Client: What chemical problem does this site pose? The target is a RimJ/RimL family protein N-acetyltransferase from Amorphus, possibly a single domain of it, and the binder is a 64-residue minibinder.

Target sequence: MEPCVDAWCEPLPLLTSRLSLMAVSRSDAAVLAALGNDFEIAKYTARLPYPLTEQAVANWLGSHGPTKTALKICRRSDGGILGVVGISQIAEGRGELGYWVGRQHWGQGIATEAAQAILDFGFEHRGFEWVEAACRVTNPASRRVIEKCGFQPCGNGLMHSVAVGGTVPIERYGLDRKTWGSLKRWARA

Starting binder: MKLEVKKVSRDGHVILFILEDGRKIYYDSKEREVFVYDKDNNELSYTDEEKKEIVKEVEEYLSR

Co-folded model of the target and the binder:
């Protein structure tokens, strides 16, 4: 019998200096919908629709399975929800990073801090050897988050964006376990 | 449009052409479509007829 590798087993919540990354519940749907109902967010993602309704969030929650980890990004000081970060298994040993942060919370390093925490989870607890990320060519803020997390460019691609209603070019990135481990050891020194 | 190609990068069915004037053409060889951006990554507007002509030009370039 193969053990169940549920994204939700342990060690939730994931804690950083400012953030708590926690399971999304159905009661979060209204707050997440209001926070993410912003074309300036949605246009940079593949799957986030615009407008973002409570029903769309509820459908997204119902689509979660054992290969997906998607967590709300909460501020530790007051519990406020700032966005979503996730890592999904796309093949054995391979994950895909995704995130979005509410526009009023941009420019504060939140996406980078959340991404680093969920990458640690993915490599340490999900056993990934490789994680992918991508950003639209028009999204330098996301590119900087990806670069700060230690990803290296691995080519060009195309993404269908639900919010845009069409195909847009993307830059593709990868991070292997060895590089992640080296960066993490350096940060402890 | 006349292609003065500086550099070509292939990533599966996605082929990026960087032109001498800095424009970027993302060619989807599977769907036979193009997406054109300026050097600053602003999307450039072309008519459907113009895009079809660009597709023919990049395909001709690739067949050489």
């Amino acid at each position: 019998m193969e053990p169940c590798v549920d994204a939700w087993c342990e060690p939730l919540p994931l804690l950083t200096s400012r953030l708590s990354l926690m399971a999304v519940s159905r009661s979060d749907a209204a707050v997440l919908a209001a926070l993410g109902n912003d074309f300036e967010i949605a246009k940079y993602t593949a799957r986030l629709p615009y407008p973002l309704t409570e029903q769309a969030v509820a459908n997204w929650l119902g689509s979660h399975g054992p290969t997906k980890t998607a967590l709300k990004i909460c501020r530790r000081s007051d519990g406020g929800i700032l966005g979503v970060v996730g890592i999904s298994q796309i093949a054995e040993g391979r994950g895909e990073l995704g995130y979005w942060v509410g526009r009023q919370h941009w420019g504060q390093g939140i996406a980078t801090e959340a991404a680093q925490a969920i990458l640690d989870f993915g490599f340490e607890h999900r056993g990934f050897e490789w994680v992918e990320a991508a950003c639209r060519v028009t999204n330098p803020a996301s590119r900087r988050v990806i670069e700060k997390c230690g990803f290296q460019p691995c080519g060009n691609g195309l993404m269908h964006s639900v919010a845009v209603g069409g195909t847009v070019p993307i830059e593709r990135y990868g991070l292997d376990r060895k590089t992640w481990g080296s960066l993490k050891r350096w940060a402890r020194a | 449009m006349k292609l003065e190609v500086k550099k070509v990068s292939r990533d599966g069915h996605v082929i990026l052409f960087i032109l001498e004037d800095g424009r970027k053409i993302y060619y989807d060889s599977k769907e036979r479509e193009v997406f054109v951006y300026d050097k600053d990554n602003n999307e450039l507007s072309y008519t459907d007829e113009e895009k079809k002509e660009i597709v023919k030009e990049v395909e001709e370039y690739l067949s050489r």

Consultant: The site is mostly strand, with polar and greasy features side by side. The target's Gly155 and Gly157 flank Asn156, presenting backbone and an amide, while Val137, Thr138, Leu158, Thr167 and Pro169 offer small, largely nonpolar surfaces. A binder must cover those surfaces without stranding polar groups. Every structure and binding outcome here is a computer prediction, not a measurement.

Client: Categorise D11E with Y26V against the starting design: affinity-enhancing, affinity-reducing or affinity-neutral?

Consultant: Affinity-reducing, by prediction. The binder's Asp11, on strand 1, lies against the target's Gly155 and Asn156, hydrogen bonding to both the backbone and side chain of Asn156. Its Tyr26, on strand 3, covers the target's Val137, Asn156 and Pro169. Glutamate may overreach and valine fall short, but this candidate has no reliable placement, and I can't separate the replacements.

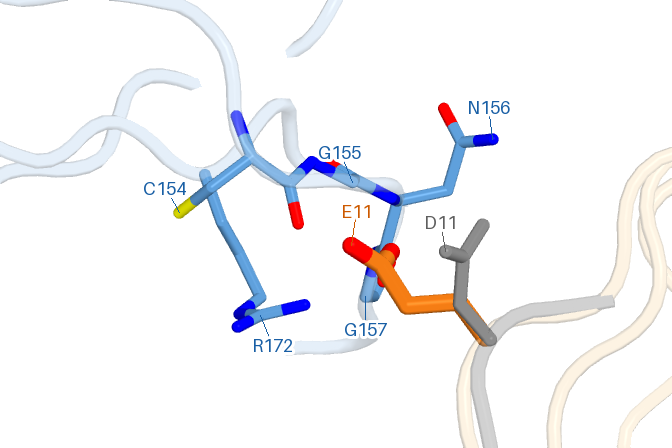
D11E laid onto the earlier pose, with the old side chain gray, the new one orange, and target residues including Gly155, Asn156 and Arg172 blue. Dashes in these pictures mark polar contacts in a single prediction; the text follows the consensus of the predictions, so the two can differ.

Client: If we swap in D28S, does the binder hold onto the target any differently?

Consultant: Yes, it is predicted to lose hold. The binder's Asp28, on strand 3, rests against the target's Leu158. With serine, the docking becomes uncertain. The smaller side chain may cover less of the leucine, though that contact doesn't reveal whether charge matters.

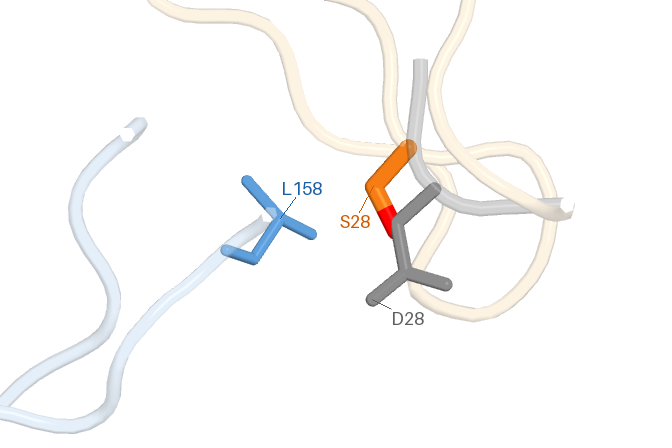
D28S beside the target's Leu158.

Client: Is V14A with Y37R harmful or helpful to the complex?

Consultant: Very harmful in the model. The binder's Val14, on strand 2, sits over the target's Gly157 and Leu158, and its Tyr37, on strand 4, spans the target's Val137, Thr138 and Pro169. No dependable arrangement emerges afterward. Alanine removes nonpolar bulk and arginine puts a flexible cation where a ring lay, so either could be responsible.

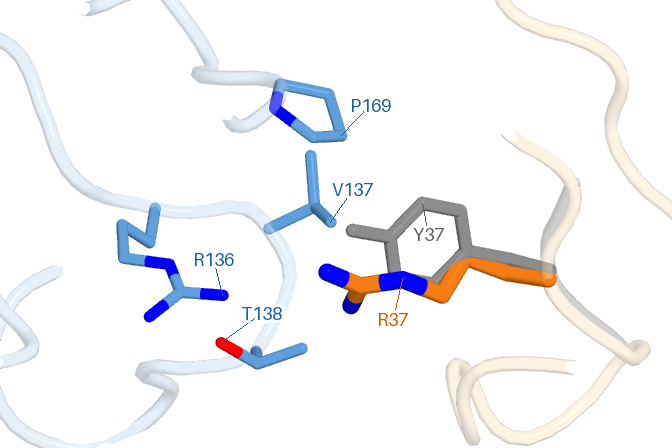
Y37R laid onto the earlier pose, near the target's Arg136, Val137, Thr138 and Pro169.

Client: Claim: the L16A, Y37H candidate and the current lead bind about equally. True or false?

Consultant: False; its predicted binding is far worse. The binder's Leu16, on strand 2, meets the target's Asn156, which alanine may not reach. Histidine keeps a ring at 37, but a smaller, more polar one that may cover Val137 and Pro169 poorly. Both are inferences, since the candidate's position is unresolved.

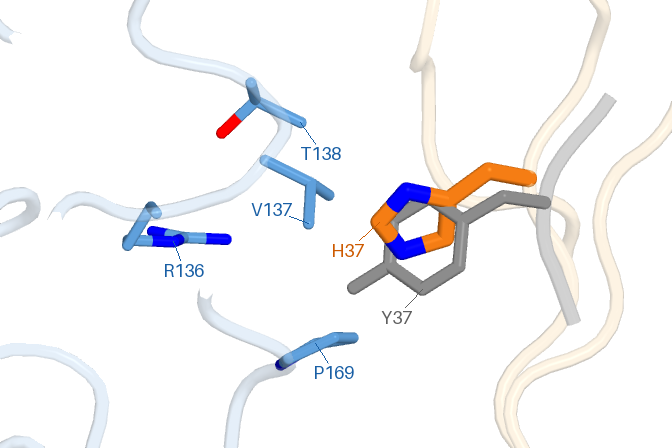
Y37H near the target's Val137, Thr138 and Pro169.

Client: Does D11I improve binding, or is it a liability?

Consultant: It's a severe predicted liability, with no trustworthy binding geometry. Isoleucine's side chain cannot make aspartate's hydrogen bonds to the target's Asn156. This replacement comes alone, so it shows that Asp11 matters, probably through those bonds.

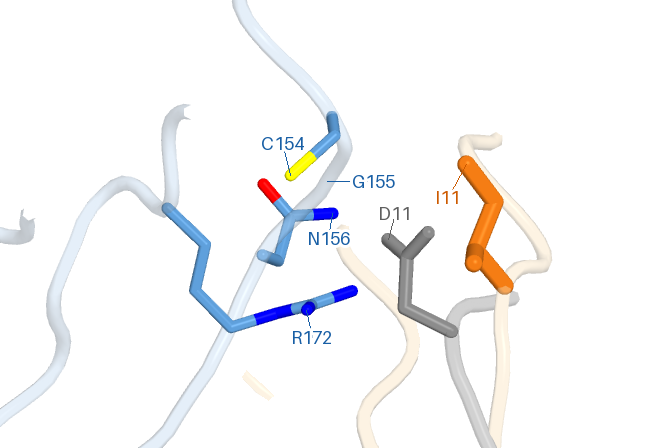
D11I near the target's Gly155, Asn156 and Arg172.

Client: Would V14I with N41D make a stronger or a weaker candidate?

Consultant: Much weaker, the prediction suggests, and its placement is unclear. The binder's Asn41, in a loop, hydrogen bonds to the backbone of the target's Val137. Aspartate lacks the amide's ability to donate such a bond, while isoleucine at 14 may crowd Gly157 and Leu158. The starting design remains the current lead.

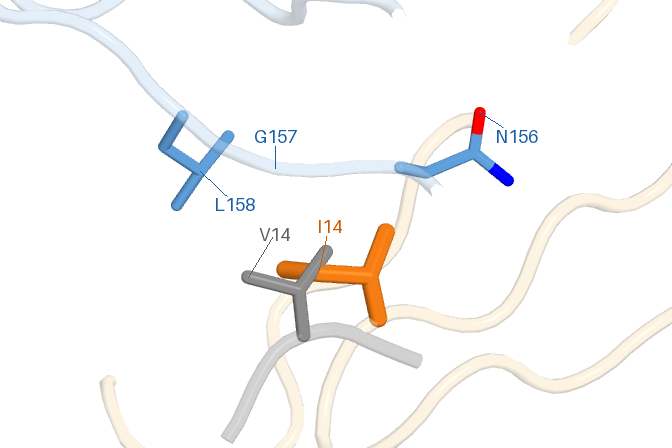
V14I beside the target's Asn156, Gly157 and Leu158.

Client: How would you categorise N41T: enhancing, reducing or neutral for affinity?

Consultant: Affinity-enhancing, as computed. The binder gives up its hydrogen bond to the target's Val137 backbone, and Thr41 instead nestles against Val137 and Thr138. A compact, branched side chain with a methyl group plausibly suits those similarly shaped neighbours. This candidate becomes the current lead.

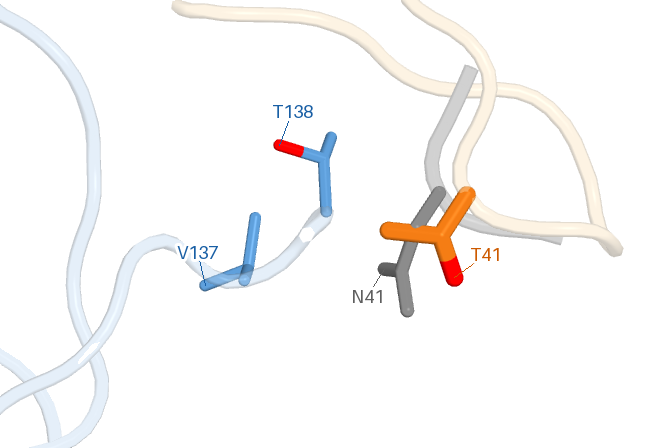
N41T beside the target's Val137 and Thr138.

Client: If we swap in D11Y and T41F, does the grip change?

Consultant: Yes, the modelled grip weakens sharply, and no settled complex appears. Tyrosine is unlikely to reproduce the short reach of the binder's Asp11 to the target's Asn156, and phenylalanine may be too large where Thr41 meets Val137 and Thr138. Either could account for the loss.

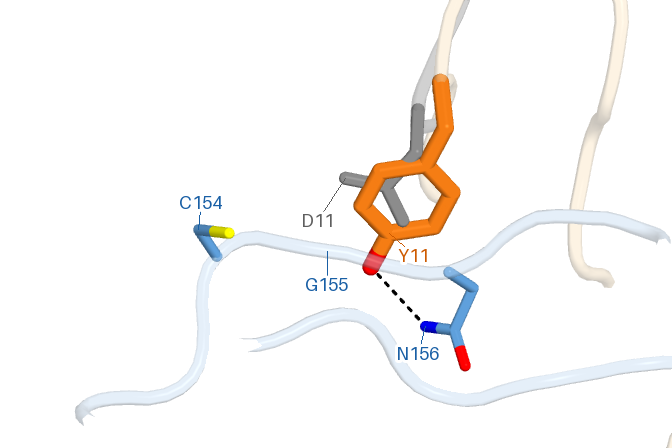
D11Y near the target's Cys154, Gly155 and Asn156.

Client: Is G12I harmful or helpful?

Consultant: It is predicted to be very harmful. The binder's Gly12 is in a loop with no lasting target contact, yet isoleucine leaves the docking in doubt. Contacts don't explain this. Glycine permits backbone angles that isoleucine resists, so the loop next to Asp11 may be strained.

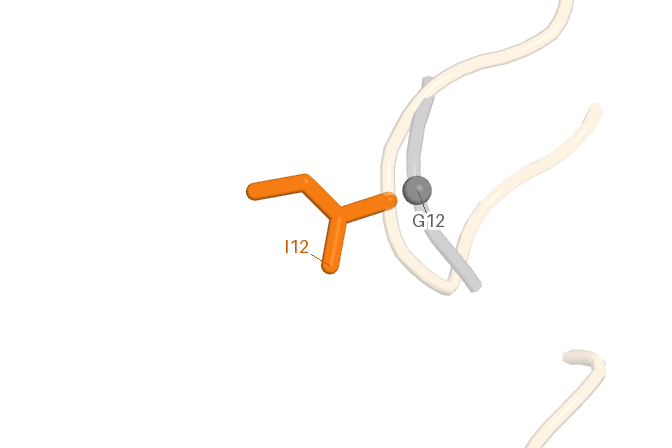
G12I, with no target residue close enough to be drawn.

Client: Claim: H13Y with Y37Q binds about as well as the current lead. True or false?

Consultant: False; it is expected to bind far worse. The binder's loop residue His13 only grazes the target's Leu158, and the candidate is too uncertainly placed to say what tyrosine does there. Glutamine at 37 removes the flat ring covering Val137, Thr138 and Pro169, a plausible cause, though not an isolated one.

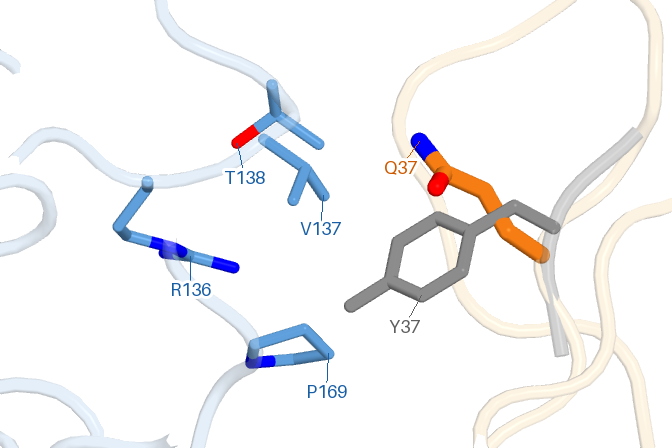
Y37Q laid onto the earlier pose, near the target's Val137, Thr138 and Pro169.

Client: Does L16K improve binding, or is it a liability?

Consultant: Here it's a large predicted liability. In the current lead, the binder's Leu16 just brushes the target's Asn156, and lysine does the same. The losses are elsewhere: Asp11's bond to the Asn156 side chain, the contact of strand 4's Phe35 with Leu158, and that of Thr41 with Val137. Lysine seems to unsettle this interface without gaining anything locally.

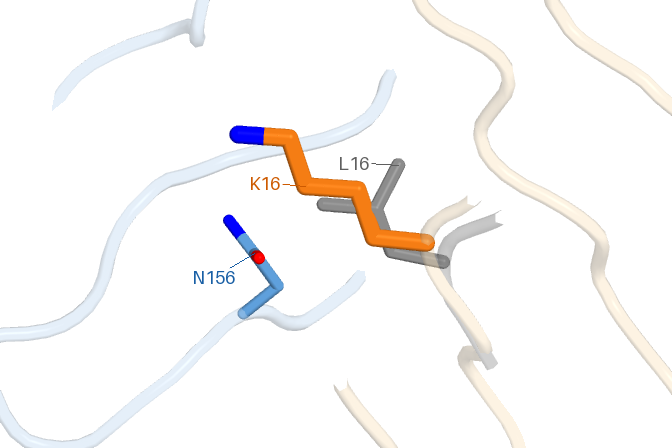
L16K beside the target's Asn156.

Client: Would Y26K with F35L be stronger or weaker?

Consultant: Far weaker, according to the model, with no credible docking. The binder's Tyr26 covers the target's Val137, Asn156 and Pro169, while its Phe35 covers Leu158, Thr167 and Pro169. Both rings disappear together, and lysine and leucine probably cannot supply the same broad surfaces around the proline.

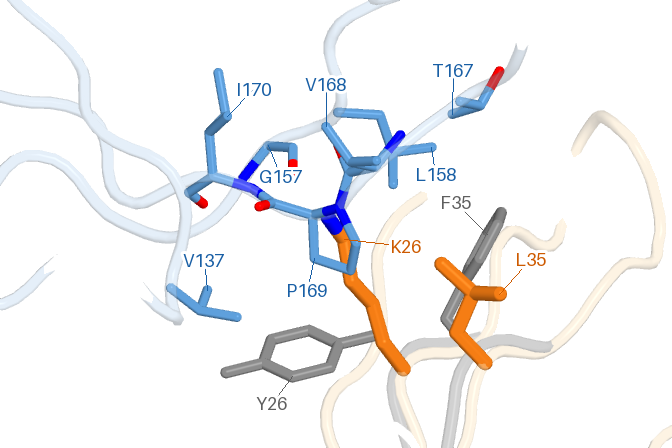
Y26K and F35L laid onto the earlier pose, near the target's Val137, Leu158, Thr167 and Pro169.

Client: Categorise T41N with K51L: does affinity rise, fall or stay level?

Consultant: Predicted affinity falls. The binder's Asn41 regains its bond to the target's Val137 backbone and still touches that residue, but Thr138 is dropped. Tyr26 also loses Asn156, and Phe35 loses Pro169. Position 51, on the binder's helix, has no regular target contact as lysine or leucine. The result fits a preference for threonine at 41, though K51L may contribute.

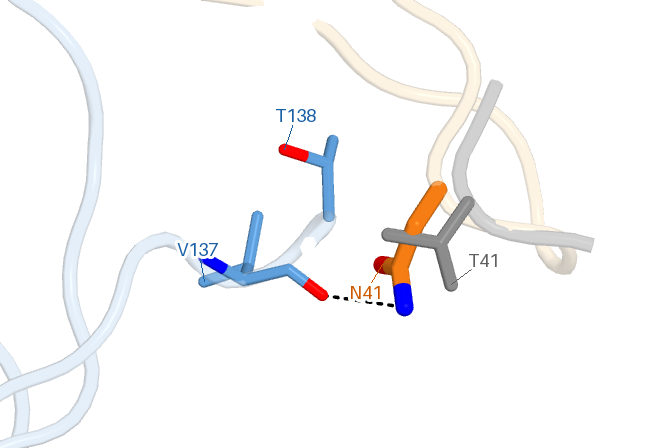
T41N beside the target's Val137 and Thr138.

Client: If we swap in D11L and Y37L, does the binder hold on any differently?

Consultant: Yes, it loses much of its predicted hold and has no well-defined placement. Leucine at 11 cannot hydrogen bond to the target's Asn156 through its side chain. Leucine at 37 is greasy but lacks tyrosine's span across Val137, Thr138 and Pro169. The N41T design is still the current lead.

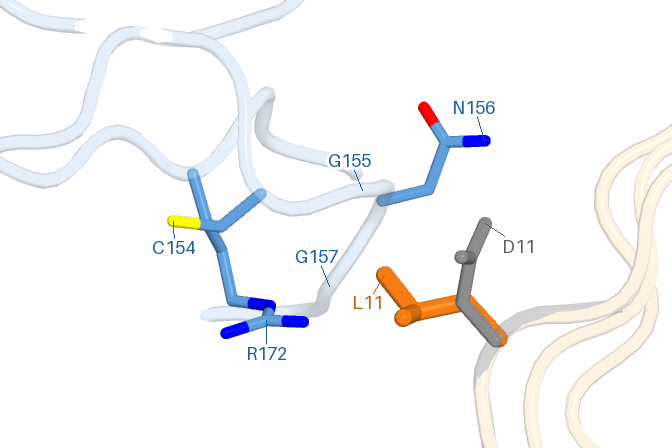
D11L laid onto the earlier pose, near the target's Gly155, Asn156 and Arg172.

Client: Is G12I together with H13G harmful or helpful?

Consultant: Helpful, by prediction, so both are carried forward. The binder's Ile12 makes no persistent target contact, Gly13 skims the target's Leu158 as histidine did, and Phe35 even loses Leu158. The contacts therefore don't explain the gain. Since G12I alone does badly on the same lead, glycine at 13 may restore the flexibility that the loop gives up at 12.

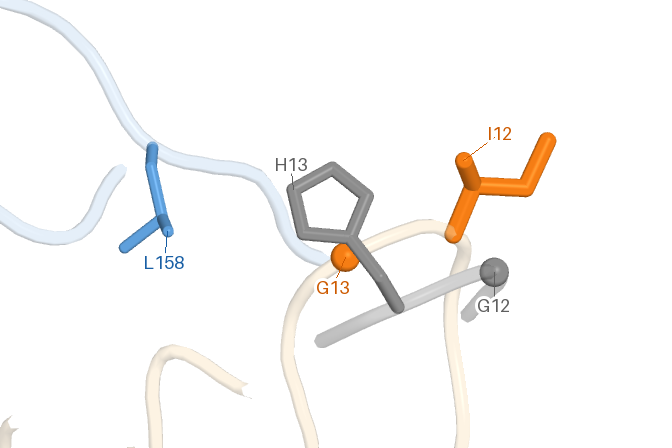
H13G and G12I, with the target's Leu158.

Client: Claim: the V14L candidate and the current lead bind about equally. True or false?

Consultant: False; the candidate's computed binding is far worse. The binder's Val14 now lies against the target's Asn156, Gly157 and Leu158, and leucine touches the same residues, so the contacts give no explanation. Valine's size and shape may simply fit best, which agrees with the paired replacements to alanine and isoleucine.

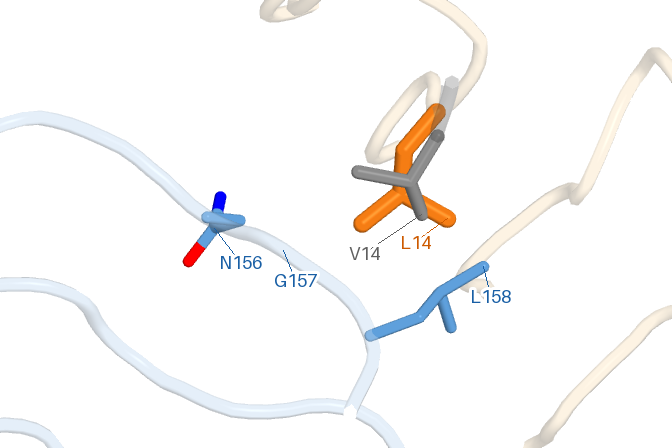
V14L against the target's Asn156, Gly157 and Leu158.

Client: Does S9E with L16K improve binding, or is it a liability?

Consultant: It improves predicted binding, and both are kept. The binder's Ser9, on strand 1, hardly reaches the target's Asn156, whereas the longer glutamate hydrogen bonds to it. Lys16 now rests against Asn156 too, where leucine only brushed it. Glutamate may also balance lysine's charge, which could explain why L16K fares differently this time. However, the loop has changed as well, and S9E never appears alone.

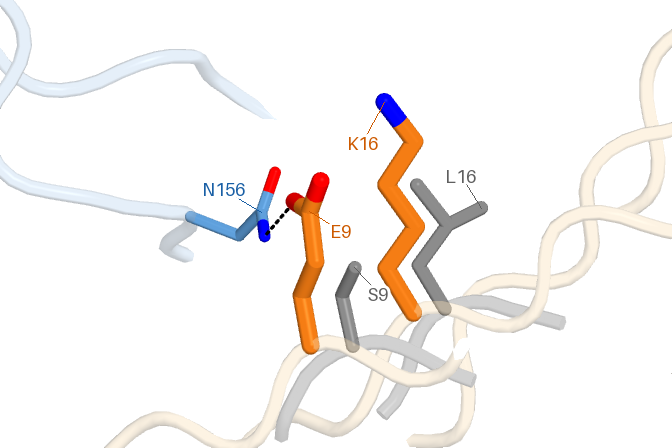
S9E and L16K beside the target's Asn156.

Client: Which design is best overall?

Consultant: This one, carrying S9E, G12I, H13G, L16K and N41T. It is predicted to bind far better than the starting design, and its interface is modelled with confidence.

Final binder: MKLEVKKVERDIGVIKFILEDGRKIYYDSKEREVFVYDKDTNELSYTDEEKKEIVKEVEEYLSR

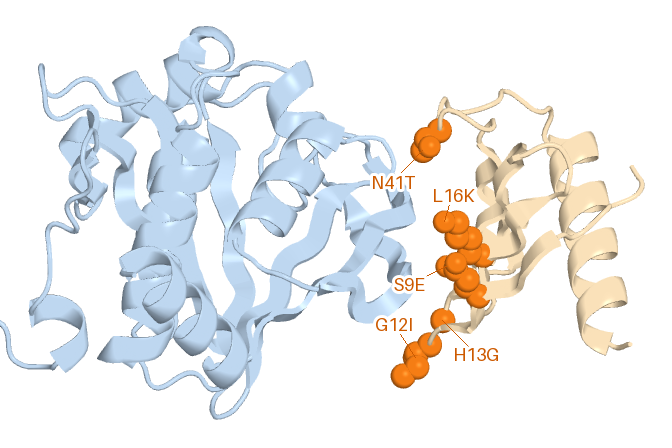
The whole final complex, with the target pale blue, the binder pale orange, and side chains that differ from the start as orange spheres.

Client: So what does this target want from a binder?

Consultant: The predictions favor short-range polar recognition of the target's Asn156: the binder's Asp11 bonds to its backbone and side chain, with Glu9 and Lys16 joining in as a pair. Next door, they favor valine at 14 over the target's Gly157 and Leu158, and aspartate over serine at 28 against Leu158.

They also favor the binder's aromatic Tyr26, Phe35 and Tyr37 around the target's Pro169, reaching to Val137, Thr138 and Thr167, although those rings are only ever replaced in double changes. A compact threonine at 41 suits the target's Val137 and Thr138.

They disfavor greasy side chains at 11, leucine at 14, and candidates that give up the rings. They also warn against taking half of a pair: Ile12 helps only in company with Gly13, and Lys16 only in the design that also has Glu9.